The target was a helix-turn-helix domain-containing protein from Verrucomicrobiota, possibly a single domain of a longer chain.

Target sequence: METSLSTESKPKLVDANGLLEVLFDKSSRPSVRWVRQMQAQRKIPYVKIGHLVRFDVEEVRQALSENCTVNPRRR

The binder was a 114-residue nanobody (VHH), numbered sequentially along its chain and not by an antibody scheme.

Starting sequence: QVQLQESGGGLVQAGGSLRLSCAASGSIDIIIIAGWYRQAPGKQREFVAISVALFARYAGSVKGRFTISRDNAKNTVYLQMNSLEPEDTAVYYCNVETEDGDYWGQGTQVTVSA

The two are predicted to dock like this:
Amino acid sequence: METSLSTESKPKLVDANGLLEVLFDKSSRPSVRWVRQMQAQRKIPYVKIGHLVRFDVEEVRQALSENCTVNPRRR
Amino acid sequence: QVQLQESGGGLVQAGGSLRLSCAASGSIDIIIIAGWYRQAPGKQREFVAISVALFARYAGSVKGRFTISRDNAKNTVYLQMNSLEPEDTAVYYCNVETEDGDYWGQGTQVTVSA
Repeated sequence: METSLSTESKPKLVDANGLLEVLFDKSSRPSVRWVRQMQAQRKIPYVKIGHLVRFDVEEVRQALSENCTVNPRRR
Repeated sequence: QVQLQESGGGLVQAGGSLRLSCAASGSIDIIIIAGWYRQAPGKQREFVAISVALFARYAGSVKGRFTISRDNAKNTVYLQMNSLEPEDTAVYYCNVETEDGDYWGQGTQVTVSA
């Protein structure tokens, strides 16, 4: 479980389902499997908190905006 | 597997408009990321527009003139191109990412005459 954060300006951290709900409408929303592929391909940032993986929605949004082109090295 | 077919290219006078379509067929569930790229003679393929999540992004040279859109129910991606300039002359390629992989169309020629 995510630890309690202080009141300083901290980014909101969400799990993969929360990330997908914020970033995609239902008609274009991929599965958690897609999120794991993006992690494995290093196309989105993530944070490990113990055994949990969490995402900063704004950092992921920026990464998708910058890294959406097809990577010619990976097939 | 997924096959992409672009259409809507052709010859148009400068200042004119074209709408490109990219229809996806085959074993497709959803289009996660859709994009348009182009390649002019003697140049490398360049980014034009991308639609991902709840946003779209454009190359600076086309911003304000081109609009990417899509109809997910029809698995079709569009590029509305307005105020075309001779510098927009290129082969335009559709690219989509699904859960199963990335796919490219064969390209459609757009030629903008002075």

The site on the target combined helical residues L23, W34, M38, R61 and L64 to E66 with loop residues F24, D25, S27 to S31 and C68 to N71. All structures and outcomes here were computed, not measured. The starting design, which served as the first lead, had no reliably predicted binding mode.

The first variant combined L54H in CDR2 with E99D in CDR3, neither at a position with known contacts. With both in place, the binder was predicted to underperform the starting design. It too lacked a dependable pose, so no contact explained the decline, and the edits were dropped.

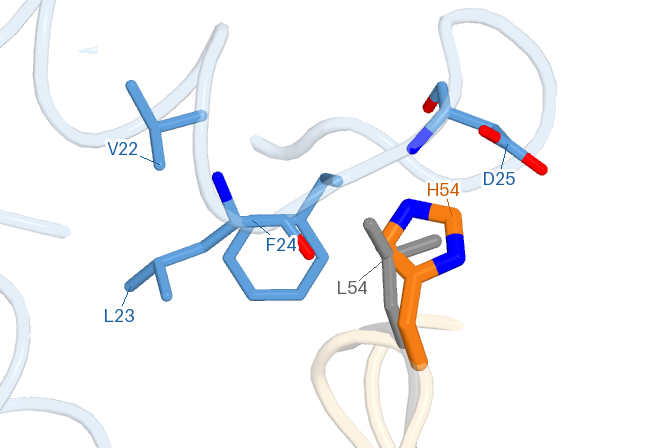
L54H is shown near target V22, L23, F24 and D25, with the old side chain in gray, the new one in orange and target residues in blue. The close-ups each come from a single predicted structure, whose polar contacts are dashed; only those that persist from model to model count as bonds in the text.

A56S in CDR2 and D102N in CDR3 were also made on the starting design, where the old residues had no assignable partners. Predicted binding went up, and this variant became the current lead. A credible pose emerged, although binder S56 had no consistent partner and binder N102 only grazed target V70. Added polarity or the loss of a negative charge may have helped indirectly, but the contacts did not explain the gain.

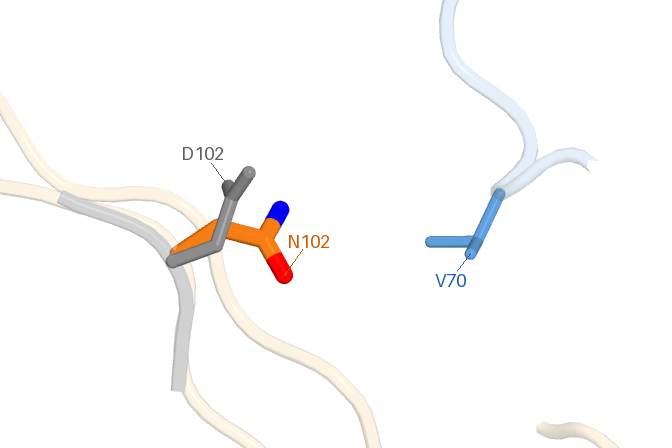
D102N is shown with target V70.

I31N replaced a CDR1 isoleucine that only brushed target S28. The variant had far lower predicted affinity than the current lead, and its pose became uncertain. So marginal a contact could hardly account for this, which suggested that the isoleucine supported the shape of CDR1.

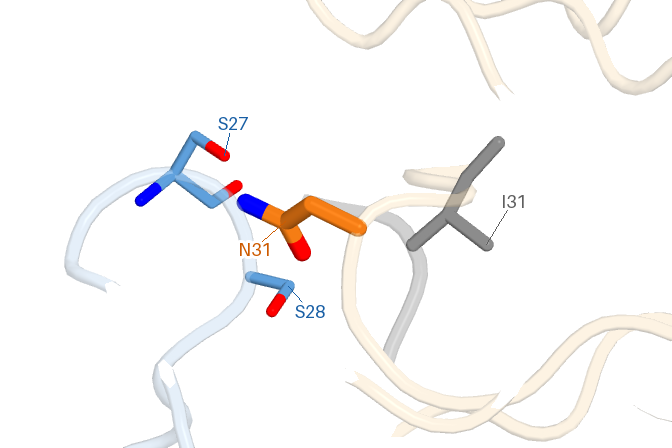
I31N is overlaid on the earlier design's pose, near target S27 and S28.

I30T/I50T changed a CDR1 residue resting on target S28 and R29 and a CDR2 residue resting on target C68 and T69. With these edits, the binder was predicted to underperform the current lead. No reliable pose remained. Threonine keeps isoleucine's branching but is smaller and more polar, so either patch may have lost useful packing.

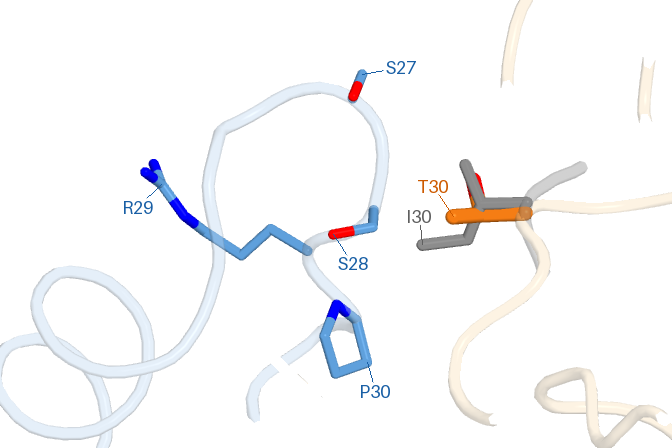
I30T is shown beside target S27, S28, R29 and P30.

I30Y/A53I enlarged binder I30, which lay against target S28 and R29, and binder A53 in CDR2, which lay against target L23 and F24. Predicted binding fell sharply. The binder could no longer be placed with confidence. Crowding was a plausible cause, though it could have arisen at either position.

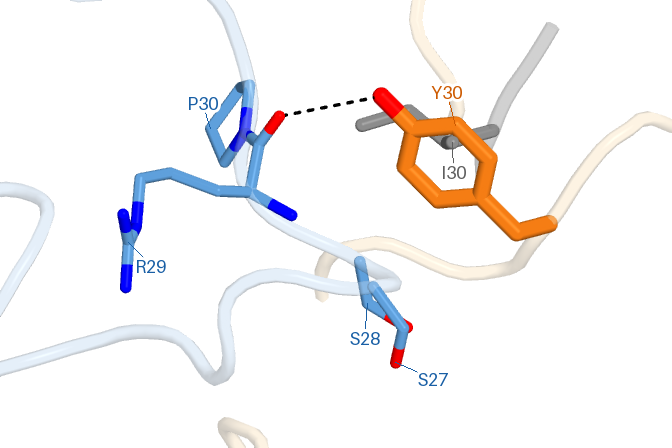
I30Y is shown alongside target S27, S28, R29 and P30.

I31T/F55S put small polar residues in place of binder I31, at the edge of target S28, and binder F55, which packed against target R61 from CDR2. Predicted affinity was far below that of the current lead, and the pose was no longer dependable. Since a polar replacement at binder position 31 had already done similar harm alone, the result said little about F55S.

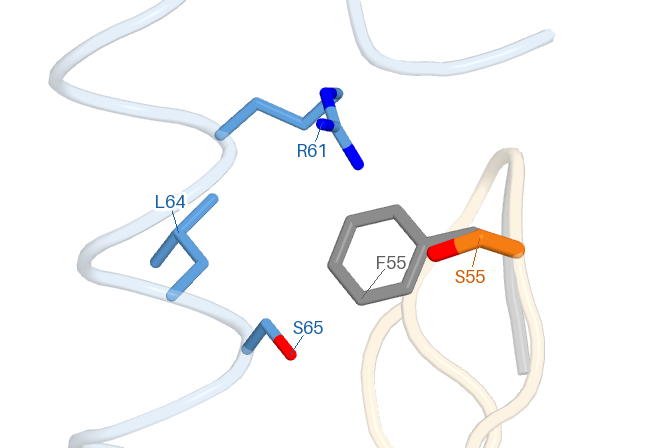
F55S is laid onto the earlier design's pose, with target R61, L64 and S65.

I30F/I31P altered neighboring CDR1 residues, the first contacting target S28 and R29 and the second just reaching target S28. With this pair, the binder was predicted to fall far short of the current lead. No clear binding mode was found. A bulky ring next to a proline, which restricts the backbone, may have distorted the loop.

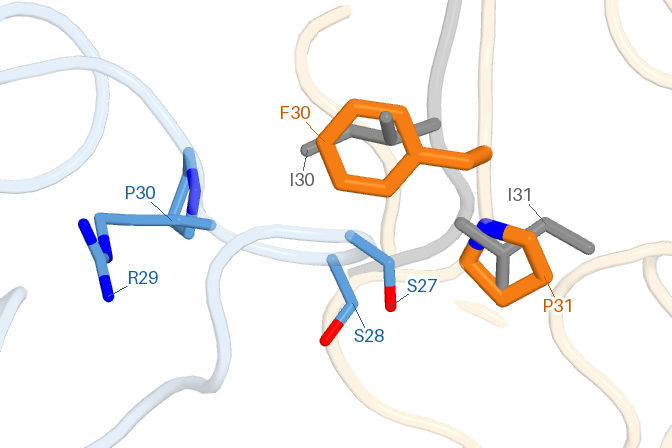
I30F/I31P is shown with target S27, S28, R29 and P30.

I30Q/I32L changed binder I30, on target S28 and R29, and binder I32, which sat against the hydrophobic target residues F24, P30 and W34. Predicted binding stayed about level, and the current lead was kept. Binder L32 retained the same partners, as suits a similar hydrophobe, while binder Q30 touched only target S28.

The pose also shifted. Binder I33 traded target C68 for L64, binder I50 also reached target L64, and binder F47 met target S65. Binder Y37 lost both its packing and its backbone hydrogen bond with target V70. These gains and losses may have roughly cancelled.

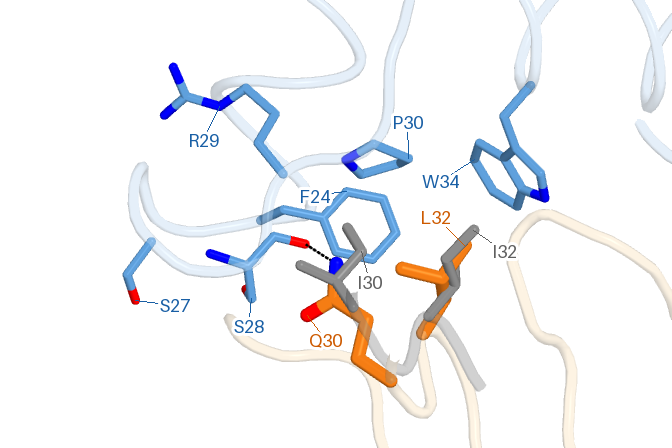
I30Q/I32L is shown among target F24, S27, S28, R29, P30 and W34.

I30V/E99N trimmed the binder residue on target S28 and R29 and neutralized binder E99. That glutamate had packed on target P30, formed a salt bridge with target R33, and hydrogen-bonded to target S31, including its backbone. The variant had higher predicted affinity and became the current lead.

Binder V30 kept both partners, and binder N99 kept the bonds to target S31 while giving up target P30 and R33. The salt bridge was thus dispensable in this combination. A neutral amide may have supplied the hydrogen bonds at a lower cost of shedding water, but neither edit was tested alone.

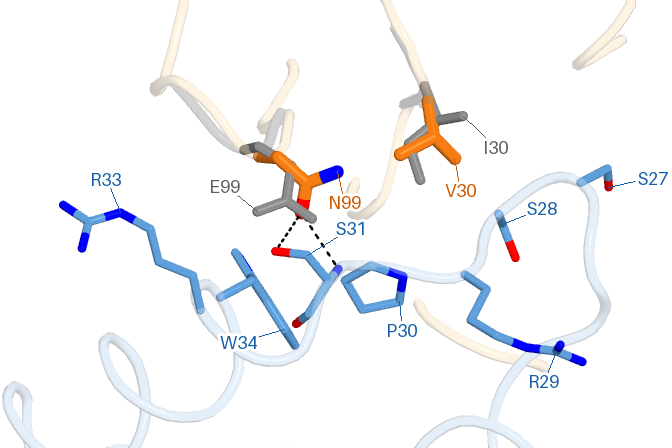
I30V/E99N is shown with target S28, R29, P30, S31 and R33.

E97V/T98M changed CDR3 near target W34, to which binder E97 was hydrogen-bonded and with which binder T98 had only glancing contact. With these edits in place, the binder was predicted to underperform the current lead. Binder V97 packed on the tryptophan but could not form the hydrogen bond, binder M98 remained peripheral, and binder V30 lost target R29. Hydrophobic contact was probably a poor substitute for the polar one.

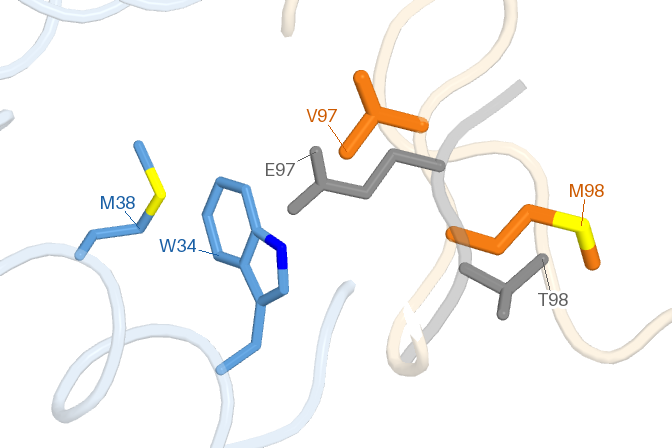
E97V/T98M is shown near target W34 and M38.

E97D alone shortened the binder side chain that hydrogen-bonded to target W34. Predicted binding went down. The aspartate kept that bond and added packing and a salt bridge with target R73, but binder W104 moved from target V70 to P72, and binder V30 again lost target R29. Glutamate's extra reach may have let it meet the tryptophan without disturbing packing elsewhere.

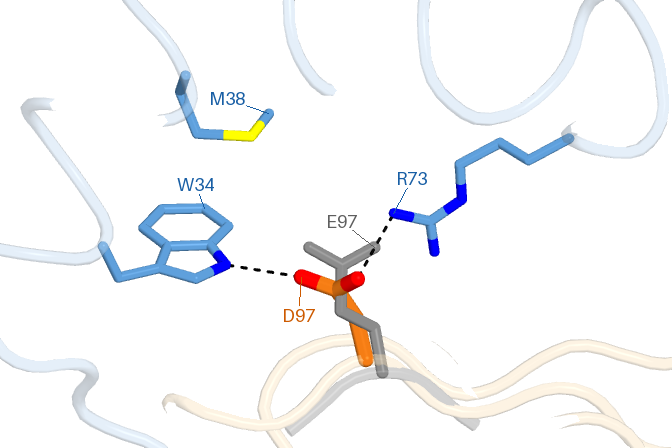
E97D is shown with target W34, M38 and R73.

L54W placed a large aromatic where the binder's leucine had only skimmed target L23. The variant had lower predicted affinity than the current lead. The tryptophan packed against target L23, F24, R61 and L64 and hydrogen-bonded to target S65, yet binder V30 lost target R29, binder I33 lost target W34, and binder V52 lost target L64. The ring apparently made its contacts at the expense of the wider fit.

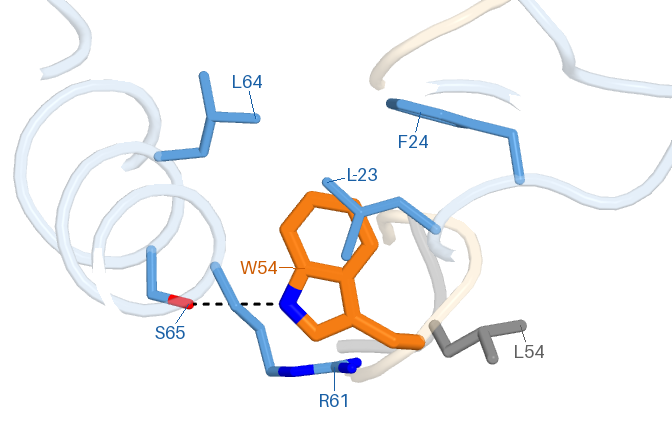
L54W is shown among target L23, F24, R61, L64 and S65.

N95I/N99F made two CDR3 asparagines hydrophobic: binder N95, in faint contact with target V70, and binder N99, hydrogen-bonded to target S31. With both edits, the binder was predicted to do far worse than the current lead. Its placement became unreliable. Phenylalanine's side chain cannot make those hydrogen bonds, a likely cost, although N95I may also have contributed.

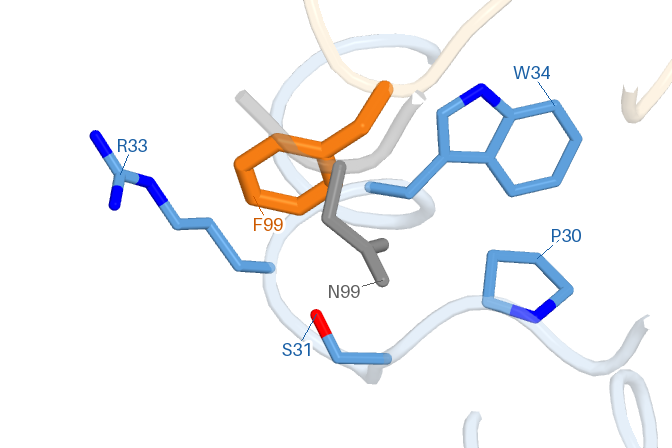
N99F is shown beside target P30, S31, R33 and W34.

I31N was then tried on the updated lead, where binder I31 still made only slight contact with target S28. Predicted binding dropped steeply, again without a trustworthy pose. Seeing this in two backgrounds strengthened the inference that the isoleucine had a structural role.

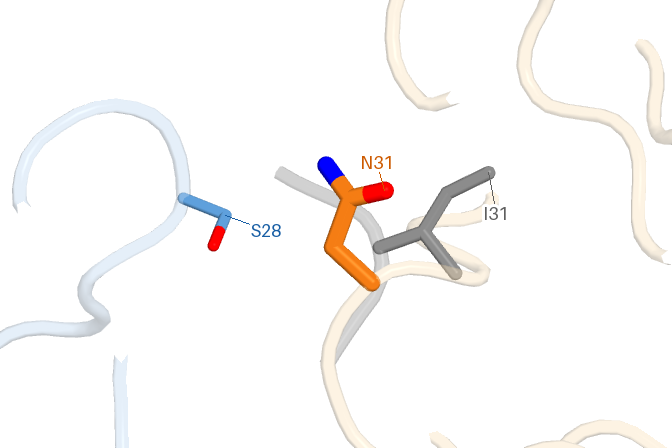
I31N is shown next to target S28.

F55N exchanged the binder ring that packed on target R61 for a small amide. The variant had higher predicted affinity and became the current lead. Binder N55 still contacted target R61, and its neighbors gained: binder A53 formed a backbone hydrogen bond to target R61, binder V52 reached target S65, and binder R57 reached target E66. Removing the ring probably let CDR2 settle closer to this helix. Serine had also been small, but I31T could have masked any benefit.

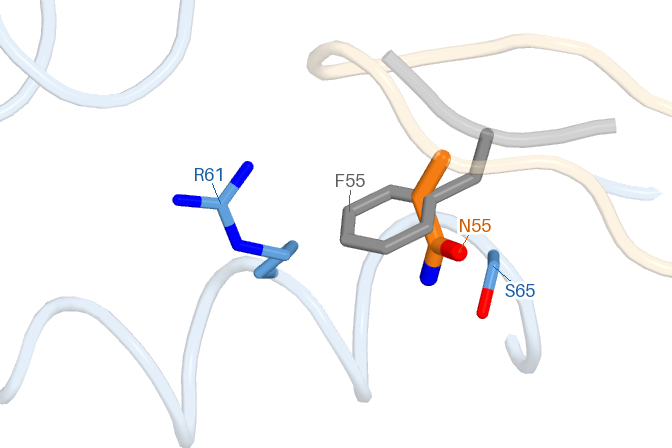
F55N is shown with target R61 and S65.

V30L/V52T altered binder V30, on target S28 and R29, and binder V52, which nestled against target F24, L64 and S65. With this pair in place, the binder was predicted to trail the current lead by a wide margin. The pose could not be established. A hydroxyl may have been unwelcome in the largely hydrophobic patch, or leucine may have fitted CDR1 poorly.

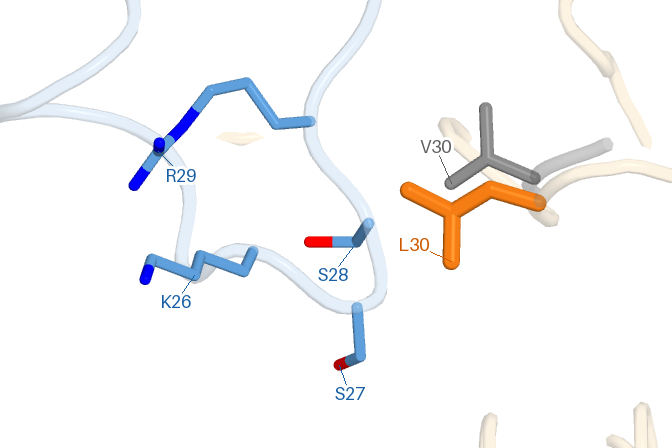
V30L is overlaid on the earlier design's pose, near target K26, S27, S28 and R29.

I31L/A53V changed binder I31, on the fringe of target S28, and binder A53, which packed on target L23 and F24 and made a backbone hydrogen bond to target R61. Predicted binding fell heavily, and no convincing pose remained. Position 31 may have needed isoleucine's particular shape, or valine may have crowded position 53; the pair could not distinguish these explanations.

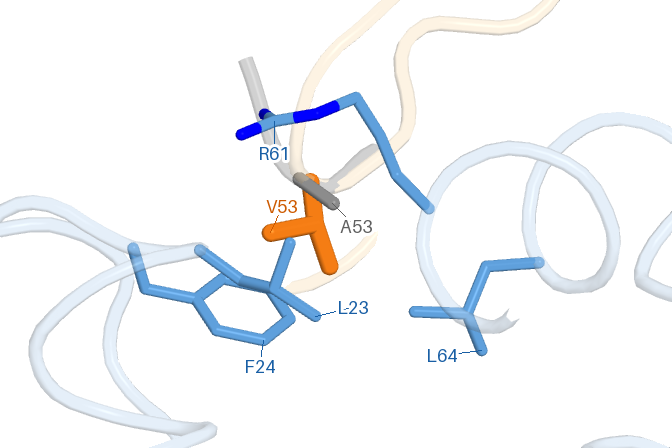
A53V is laid onto the earlier design's pose, with target L23, F24, R61 and L64.

The best design overall carried I30V/F55N/A56S/E99N/D102N. It was predicted to bind far better than the start, and its interface was modelled with confidence.

Final sequence: QVQLQESGGGLVQAGGSLRLSCAASGSIDVIIIAGWYRQAPGKQREFVAISVALNSRYAGSVKGRFTISRDNAKNTVYLQMNSLEPEDTAVYYCNVETNDGNYWGQGTQVTVSA

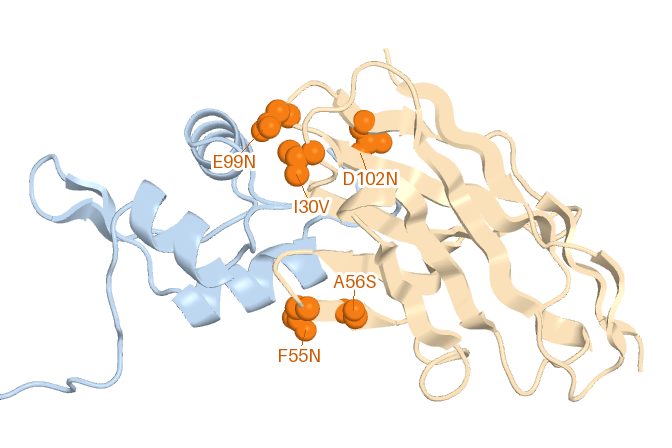
The whole final complex is shown with the target in pale blue, the binder in pale orange and the side chains that differ from the start as orange spheres.

The predictions favored compact hydrophobic side chains at the center of this interface: binder I32 on target F24, P30 and W34, binder V52 on target F24, L64 and S65, and binder A53 and L54 at target L23. Binder V30 covered target S28 and R29, although glutamine was tolerated there alongside I32L. Binder I33, Y37, F47, I50 and W104 held the target's C68 to V70 loop, with only position 50 among them ever edited.

Around that center, the predictions favored well-placed polar groups: glutamate at binder position 97 for target W34, asparagine at 99 for target S31, and a small amide at 55 beside target R61. Binder R57 and N72, both untested, added hydrogen bonds to the target's S65 backbone and to target S27, respectively. Binder S56 and N102 were favored as a pair, for no evident contact reason.

The computed results argued most strongly against replacing binder I31, despite its slight contact, and also against tryptophan at 54 and shorter side chains at 97. Aromatics at 30 or 99, larger residues at 53 and threonine at 50 or 52 were suspect, though seen only in paired edits. Overall, the predictions favored preserving the fit across all three CDRs over gaining contacts at any one position.